The starting design is a 65-residue minibinder of three helices, set against a VOC domain-containing protein. Its second helix lies across the target and supplies most of the interface, with the first and third helices touching at the edges.

Target sequence: MKKVTGIGGIFFKCKNPIEIKNWYKTHLGFDTDAYGTNFEWRQADHPEQKGFSQWSPATEQSEIFKDSKRDFIINYRVENLEKLVDQLAKEGVEILDEIAAFEYGKFVHILDMEGNKVELWEANDLEYDKIVEGRTK

Starting design: GKREEFRRQMEKIEEAIEKGKVSYFMAIPMIFALEYILSQLEPEDEDLIEMAKRLIDKLEKLLNN

In silico complex, binder last:
């Protein structure tokens, strides 16, 4: 079983998220909304299936960074979150919270060996497609 | 039906907010889901519309927007 299957999001610390979104729009052609942009791609071994990666600037005052030593957080897509979390716990990985489950997927947060906060996401891509349909990409 | 499913989804989001179990990264897809629900509601669904807007406001405050 493959544990991580892709990148689901990149969230990075900014002094002014509005200004940096405008910079990326102007210079790199991003199409952004209030929360950033959502890149859509096709999965290599299932090209009929969509995958999604969120790109989001976050204010440096955001609580997402209080448990991390870095100015960014990466969301990794995973195949089976409960099984992975059980295994990580046995391996002594620091798990910051409990699995949160919604229609569009399950989430948990861990720390890597360098103190980077990592979000793990077992995506339900069919449900996620519905909630991001028509949003920036 | 569909309206009852939307209420159940929103109640799950509301419970997470009230219990302090929402991280910033969770807040973004929660907002997306609530905006999707708003796009599916009819004008006469006033209670559900109010609920969705209230939850979005709470989530945006967590994002420090």

On helix 2, binder F25 rests against target F11 and E119, while binder M26, P29 and M30 meet the aromatic patch of target F102, Y104 and F107. Binder I28, I31 and F32 gather around target Y35, which helix 3 also reaches, and binder E35 forms a salt bridge with target R135. Helix 1 approaches target E103.

All structures and binding outcomes here are computed, not measured. Every edit is to the binder, and each mutant is compared with the baseline, the best design up to that point.

## Mutant 1: A33R and E35Y

What's the likely effect of A33R with E35Y?

Result: Likely a loss in binding. In the baseline, these helix 2 positions put a small alanine against target I131 and an acid against target R135. The mutant cannot be placed reliably on the target, so its contacts are unknown. Added bulk and a lost charge pair are both plausible causes.

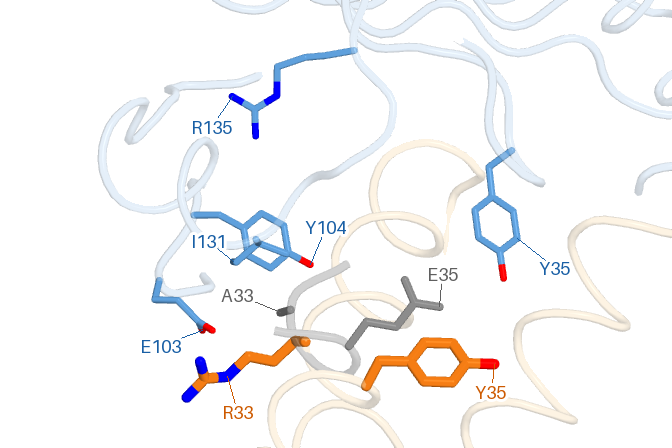
A33R and E35Y near target Y35, E103, Y104, I131 and R135, with old side chains gray, new ones orange and target residues blue. These views use one predicted model apiece and draw its polar contacts as dashes; the text counts only contacts that most of the models share.

## Mutant 2: F6Y and Q9R

Is the F6Y, Q9R variant predicted to bind more poorly than the baseline?

Result: No, it is predicted to bind better, and both helix 1 edits are kept. Position 6 has no lasting contact with the target either way. Binder R9 lies against target E103, as the glutamine did. A positive charge beside that acid may help, though neither edit is tested alone.

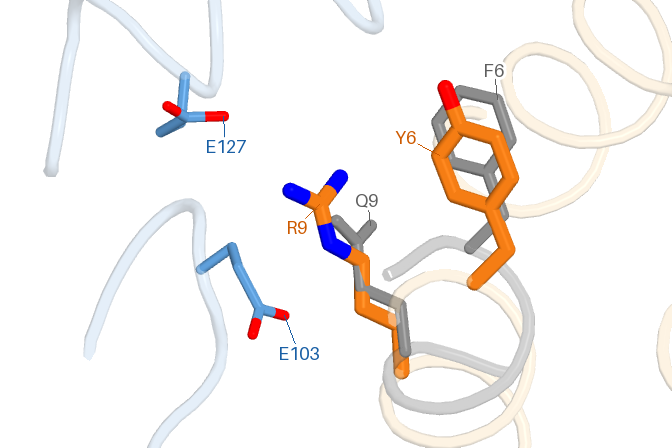
Q9R and F6Y with target E103 and E127.

## Mutant 3: F32W and E35D

With F32W and E35D, does the binder gain or lose predicted affinity?

Result: It loses predicted affinity. The larger ring at 32 stays on target I131, V132 and R135 but trades target Y35 for N38. The shorter acid still pairs with target R135, while binder S23 loses its hydrogen bond to target H109. Either edit could be responsible.

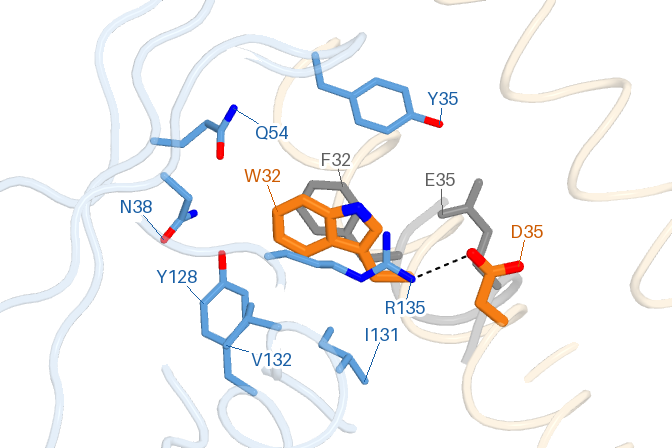
F32W and E35D with target Y35, N38, I131, V132 and R135.

## Mutant 4: I28T

What should we expect from I28T?

Result: Likely weaker binding. In the baseline, this helix 2 isoleucine touches target Y35 and Q54. Threonine keeps only Y35, although binder P29 now reaches target Y128. The smaller, more polar side chain probably fills this space less well.

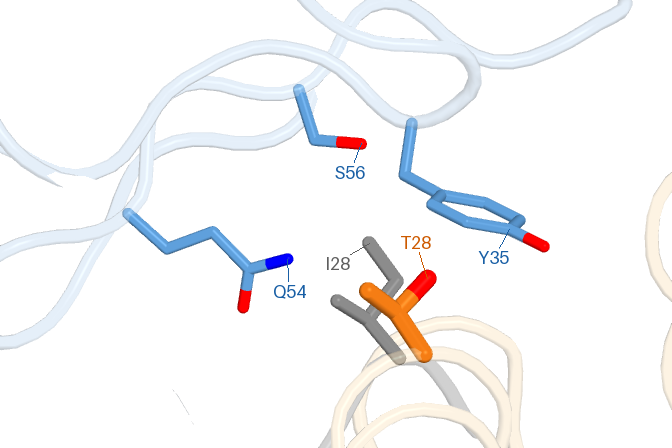
I28T with target Y35, Q54 and S56.

## Mutant 5: L38I and E60N

Do L38I and E60N make a poorer binder in the model?

Result: No, the modelled binding improves, and both edits join the baseline. Position 38, on helix 2, makes no persistent target contact with either residue. On helix 3, binder N60 hydrogen-bonds to target Y35 just as the glutamate did. Shedding a negative charge might help, but the contacts do not explain the gain.

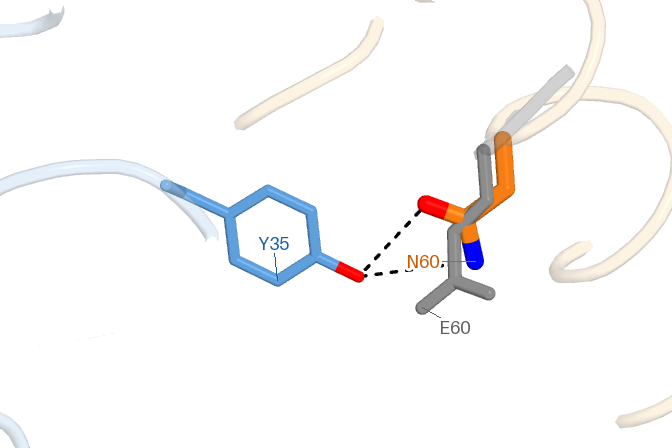
E60N beside target Y35.

## Mutant 6: E35D and L63S

Does predicted affinity rise or fall with E35D and L63S?

Result: It is predicted to fall. Binder D35 keeps the salt bridge to target R135. On helix 3, binder L63 covers target Y35 and makes a backbone hydrogen bond to target S62; serine does neither. Binder M26 also leaves target F107. Lost nonpolar cover is a reasonable suspect, though the shortened acid may contribute.

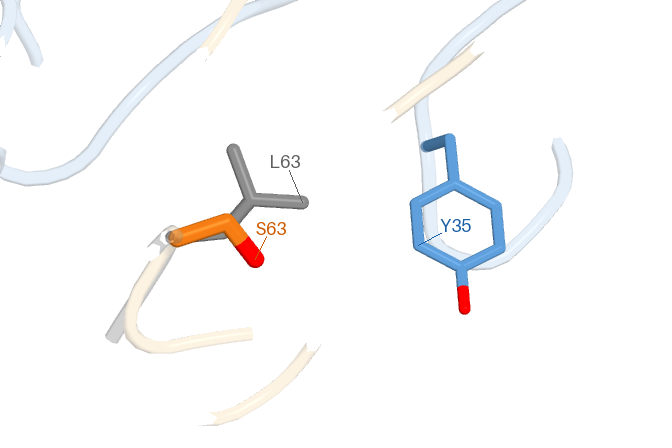
L63S beside target Y35.

## Mutant 7: A33R and Y36N

What's the likely effect of pairing A33R with Y36N?

Result: Likely a loss in binding. Binder R33 keeps target I131, gives up Y104 and forms salt bridges with E103 and E127. Binder N36 replaces the tyrosine's packing on target K130 and I131 with hydrogen bonds to R135 and the I131 backbone. Binder R9, meanwhile, leaves target E103. New polar bonds must pay for displacing water, and these may not make up for the lost packing.

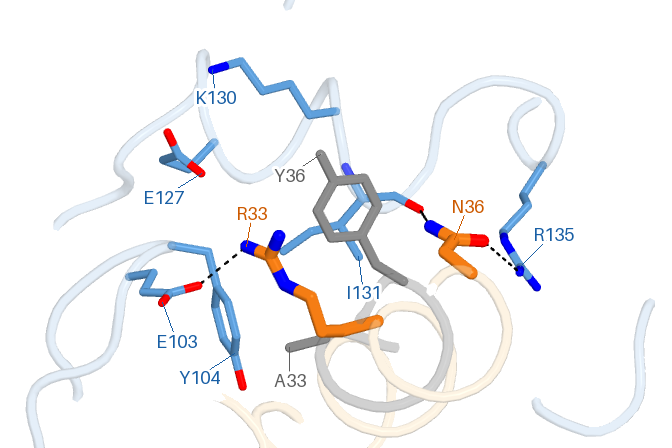
A33R and Y36N with target E103, Y104, E127, K130, I131 and R135.

## Mutant 8: L63F

Is the L63F variant expected to be a poorer binder than the baseline?

Result: Yes, it is expected to be poorer. Phenylalanine stays on target Y35 and adds I64, but the backbone hydrogen bond to target S62 disappears, and binder F25 loses target I64. Serine at 63 gives up that same bond, so leucine may be the size that seats helix 3 against this loop.

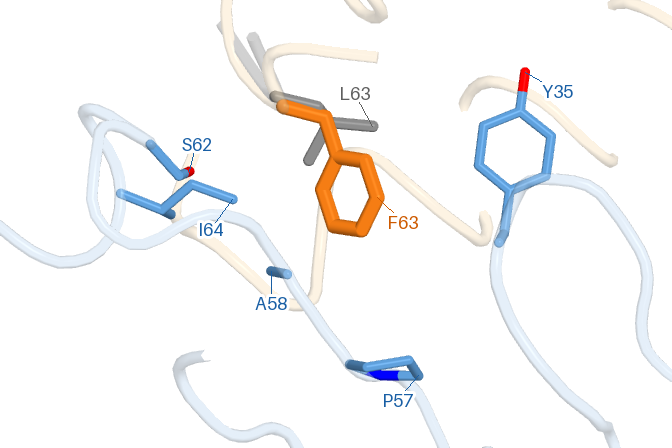
L63F with target Y35, P57, A58, S62 and I64.

## Mutant 9: I31H

Does I31H gain or lose affinity in the prediction?

Result: It loses a great deal of predicted affinity. Histidine touches target Y35, as the helix 2 isoleucine does, and even adds a hydrogen bond to it. However, binder N60 loses its own bond to that tyrosine, and binder M26 leaves target H109. A polar ring here seems to disturb the arrangement around target Y35.

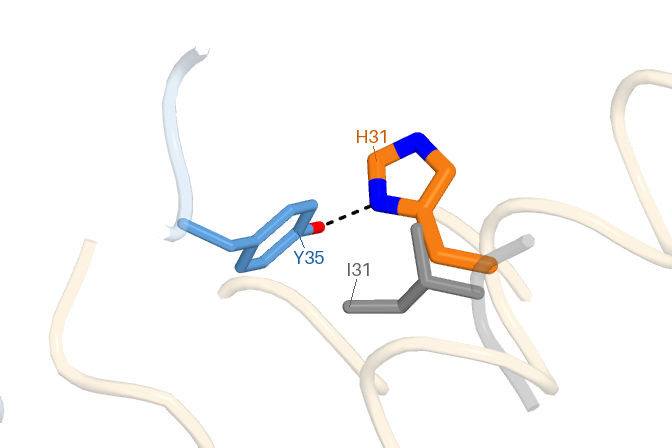
I31H beside target Y35.

## Mutant 10: R9V and I31Q

What are R9V and I31Q likely to do together?

Result: Likely a large loss in binding. In the current baseline, binder R9 forms a salt bridge with target E103, and binder I31 lies on target Y35. The model finds no dependable placement for the mutant. Valine cannot make the salt bridge, and glutamine again makes position 31 polar, so both may matter.

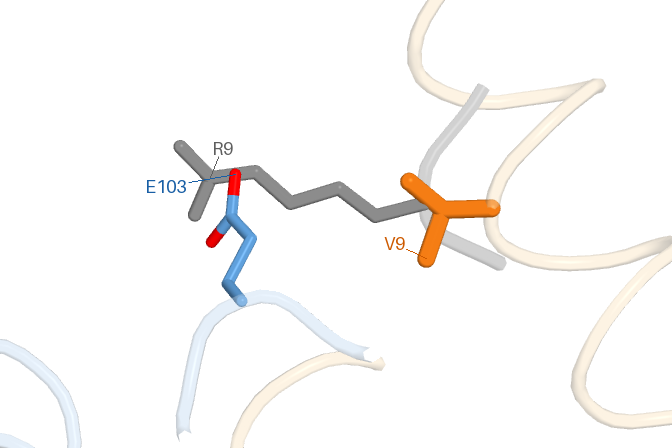
R9V beside target E103.

## Mutant 11: R8Y and R9E

Is the R8Y, R9E variant a poorer binder by prediction?

Result: Yes, it is predicted to be far poorer. Position 8 stays clear of the target with either residue. Binder E9 still touches target E103, but the salt bridge gives way to like charges side by side, and binder M26 loses target H109. Repulsion is the natural reading, although R8Y also removes a positive charge from helix 1.

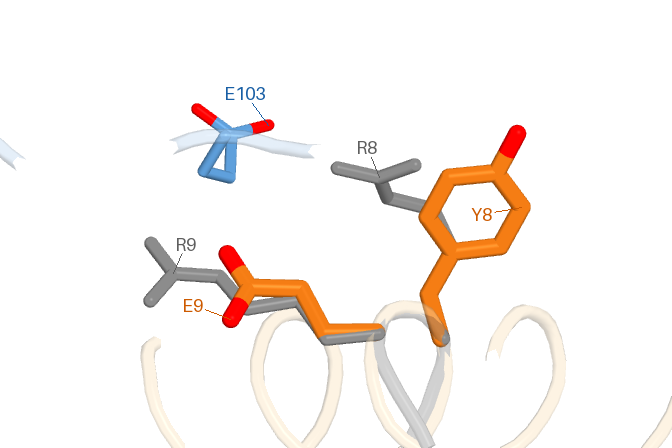
R9E and R8Y with target E103.

## Mutant 12: F25K and Y36L

Which way does predicted affinity move with F25K and Y36L?

Result: It drops sharply in the prediction. In the baseline, binder F25 sits among target I64, I73, H109 and E119. Lysine instead runs along target F11, F107, E119 and W121, hydrogen-bonding to Y128 and the G8 backbone. Binder L36 only grazes target K130 and loses I131, and binder F32 loses target V132. Burying a charge among aromatic rings is probably costly, and the thinner packing at 36 may add to it.

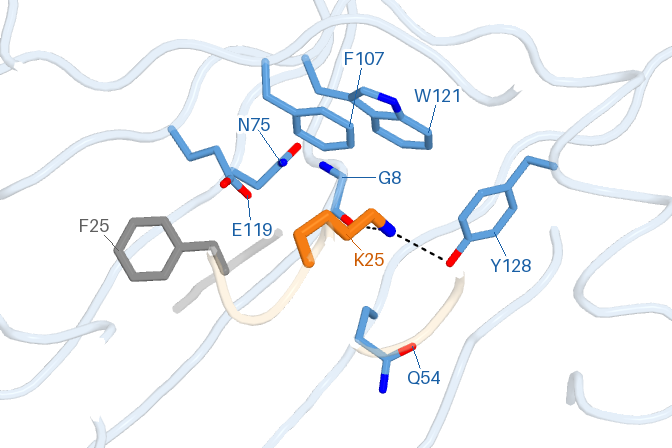
F25K with target G8, F11's neighbours omitted, showing Q54, N75, F107, E119, W121 and Y128.

## Mutant 13: F32W

What's the likely effect of F32W alone?

Result: Likely a loss in binding. Tryptophan keeps target Y35, I131, V132 and R135 and adds N38, but loses the backbone hydrogen bond to R135. Contacts also shift around binder S23 through M26. The bigger ring may nudge helix 2 out of position, which would fit mutant 3 too.

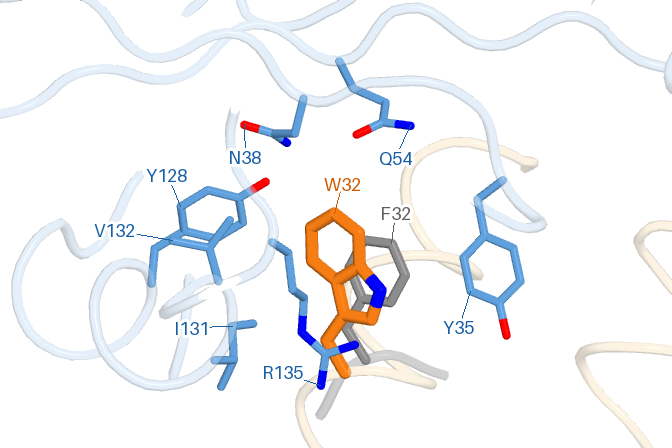
F32W with target Y35, N38, I131, V132 and R135.

## Mutant 14: P29S

Does P29S make a poorer predicted binder than the baseline?

Result: No, it makes a better predicted binder and is carried forward. Serine touches target Y104, as proline did. Binder S23 gains a hydrogen bond to target E119, binder Y24 reaches target F65, and binder F25 trades target I64 and I73 for Q54, while binder M26 leaves target H109. Proline lacks the backbone NH that a helix uses for hydrogen bonding, so replacing it may let helix 2 settle more comfortably.

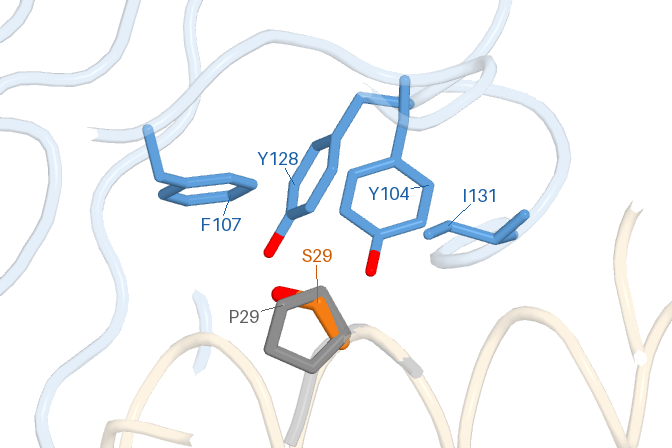
P29S with target Y104, F107, Y128 and I131.

## Mutant 15: A33R and N65Y

Do A33R and N65Y raise or lower predicted affinity?

Result: They lower it greatly in the prediction. Binder R33 keeps target Y104 and I131 and adds a salt bridge to E103. At the binder's tail, tyrosine lies against target Y35, which asparagine only brushes. Binder I13 loses target F102, and binder L62 loses its packing on target E63. Every mutant carrying R33 fares worse, suggesting crowding, but each has a second edit.

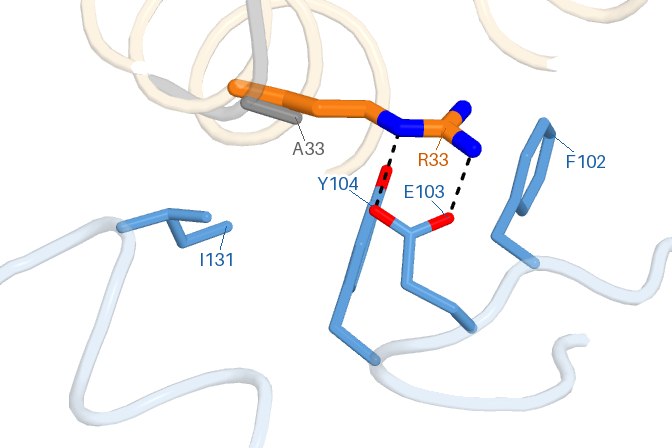
A33R with target F102, E103, Y104 and I131.

## Mutant 16: K12I

What should we expect from K12I?

Result: Likely no real change, so the baseline keeps lysine. Both side chains reach from helix 1 to target F102. The hydrocarbon stem of lysine probably serves that ring about as well as isoleucine does.

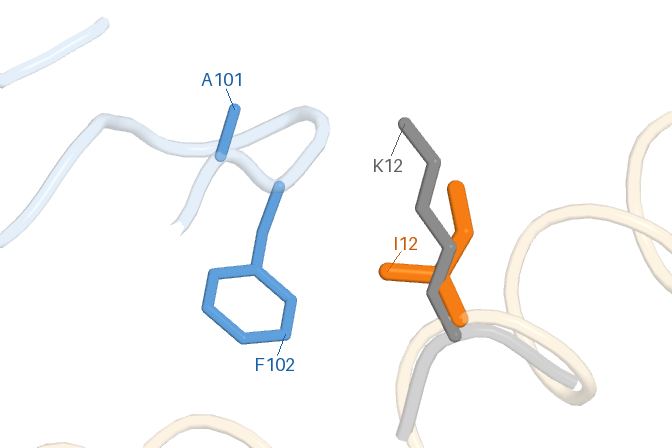
K12I with target A101 and F102.

## Mutant 17: M26F and L62Y

Is the M26F, L62Y variant modelled as a poorer binder?

Result: Yes, it is modelled as much poorer. Binder F26 keeps target F107 but trades F102 for A100. On helix 3, binder L62 lies on target E63 and I64, with a hydrogen bond between its backbone and that of E63; tyrosine hardly reaches either residue. A new salt bridge from binder K21 to target E98 does not rescue the mutant. Either ring may fit poorly where a flexible side chain sits well.

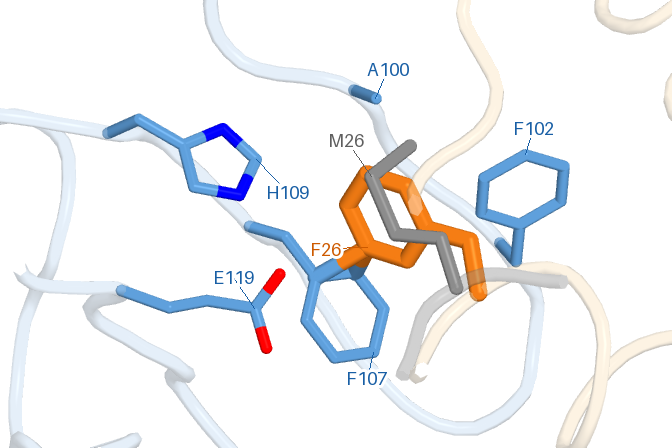
M26F with target A100, F102, F107, H109 and E119.

## Mutant 18: Y36F

Does Y36F gain or lose predicted affinity?

Result: Neither; predicted affinity is essentially unchanged, and the tyrosine stays. Both rings lie against target K130 and I131, so the hydroxyl appears to add little.

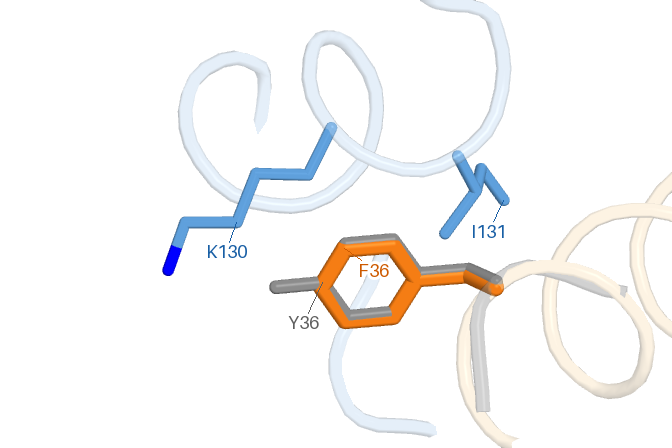
Y36F with target K130 and I131.

## What this target wants

The best design is mutant 14, which carries F6Y, Q9R, P29S, L38I and E60N. It is predicted to bind far better than the starting design, and its interface is modelled with confidence.

Final design: GKREEYRRRMEKIEEAIEKGKVSYFMAISMIFALEYIISQLEPEDEDLIEMAKRLIDKLNKLLNN

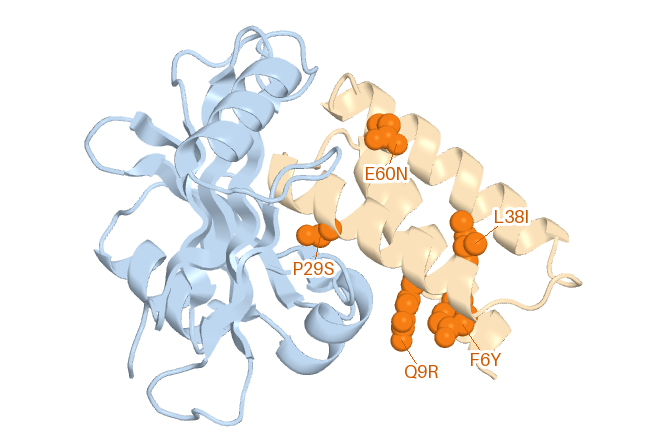
The final complex, with the target pale blue, the binder pale orange and the side chains that differ from the start as orange spheres.

The predictions favor a largely nonpolar face on helix 2. Binder F25 and M26 meet the target's aromatic residues, including F11, F102, F107 and W121. Binder I28, I31, F32 and L63 surround target Y35, with binder N60 supplying a hydrogen bond. Position 29 does better with serine than proline, and position 36 accepts either tyrosine or phenylalanine against target K130 and I131.

At the edges, the favored design pairs opposite charges, placing binder R9 by target E103 and binder E35 by target R135. Binder position 12 tolerates lysine or isoleucine against target F102.

The clearest things to avoid, each tested alone, are a polar residue at binder 28 or 31 and a larger ring at 32 or 63. Paired edits also caution against an acid at 9, lysine at 25, arginine at 33 and aromatic rings at 26 and 62. Extra hydrogen bonds and salt bridges often accompany weaker predicted binding here, so the predictions favor preserving the snug nonpolar fit over adding polar contacts.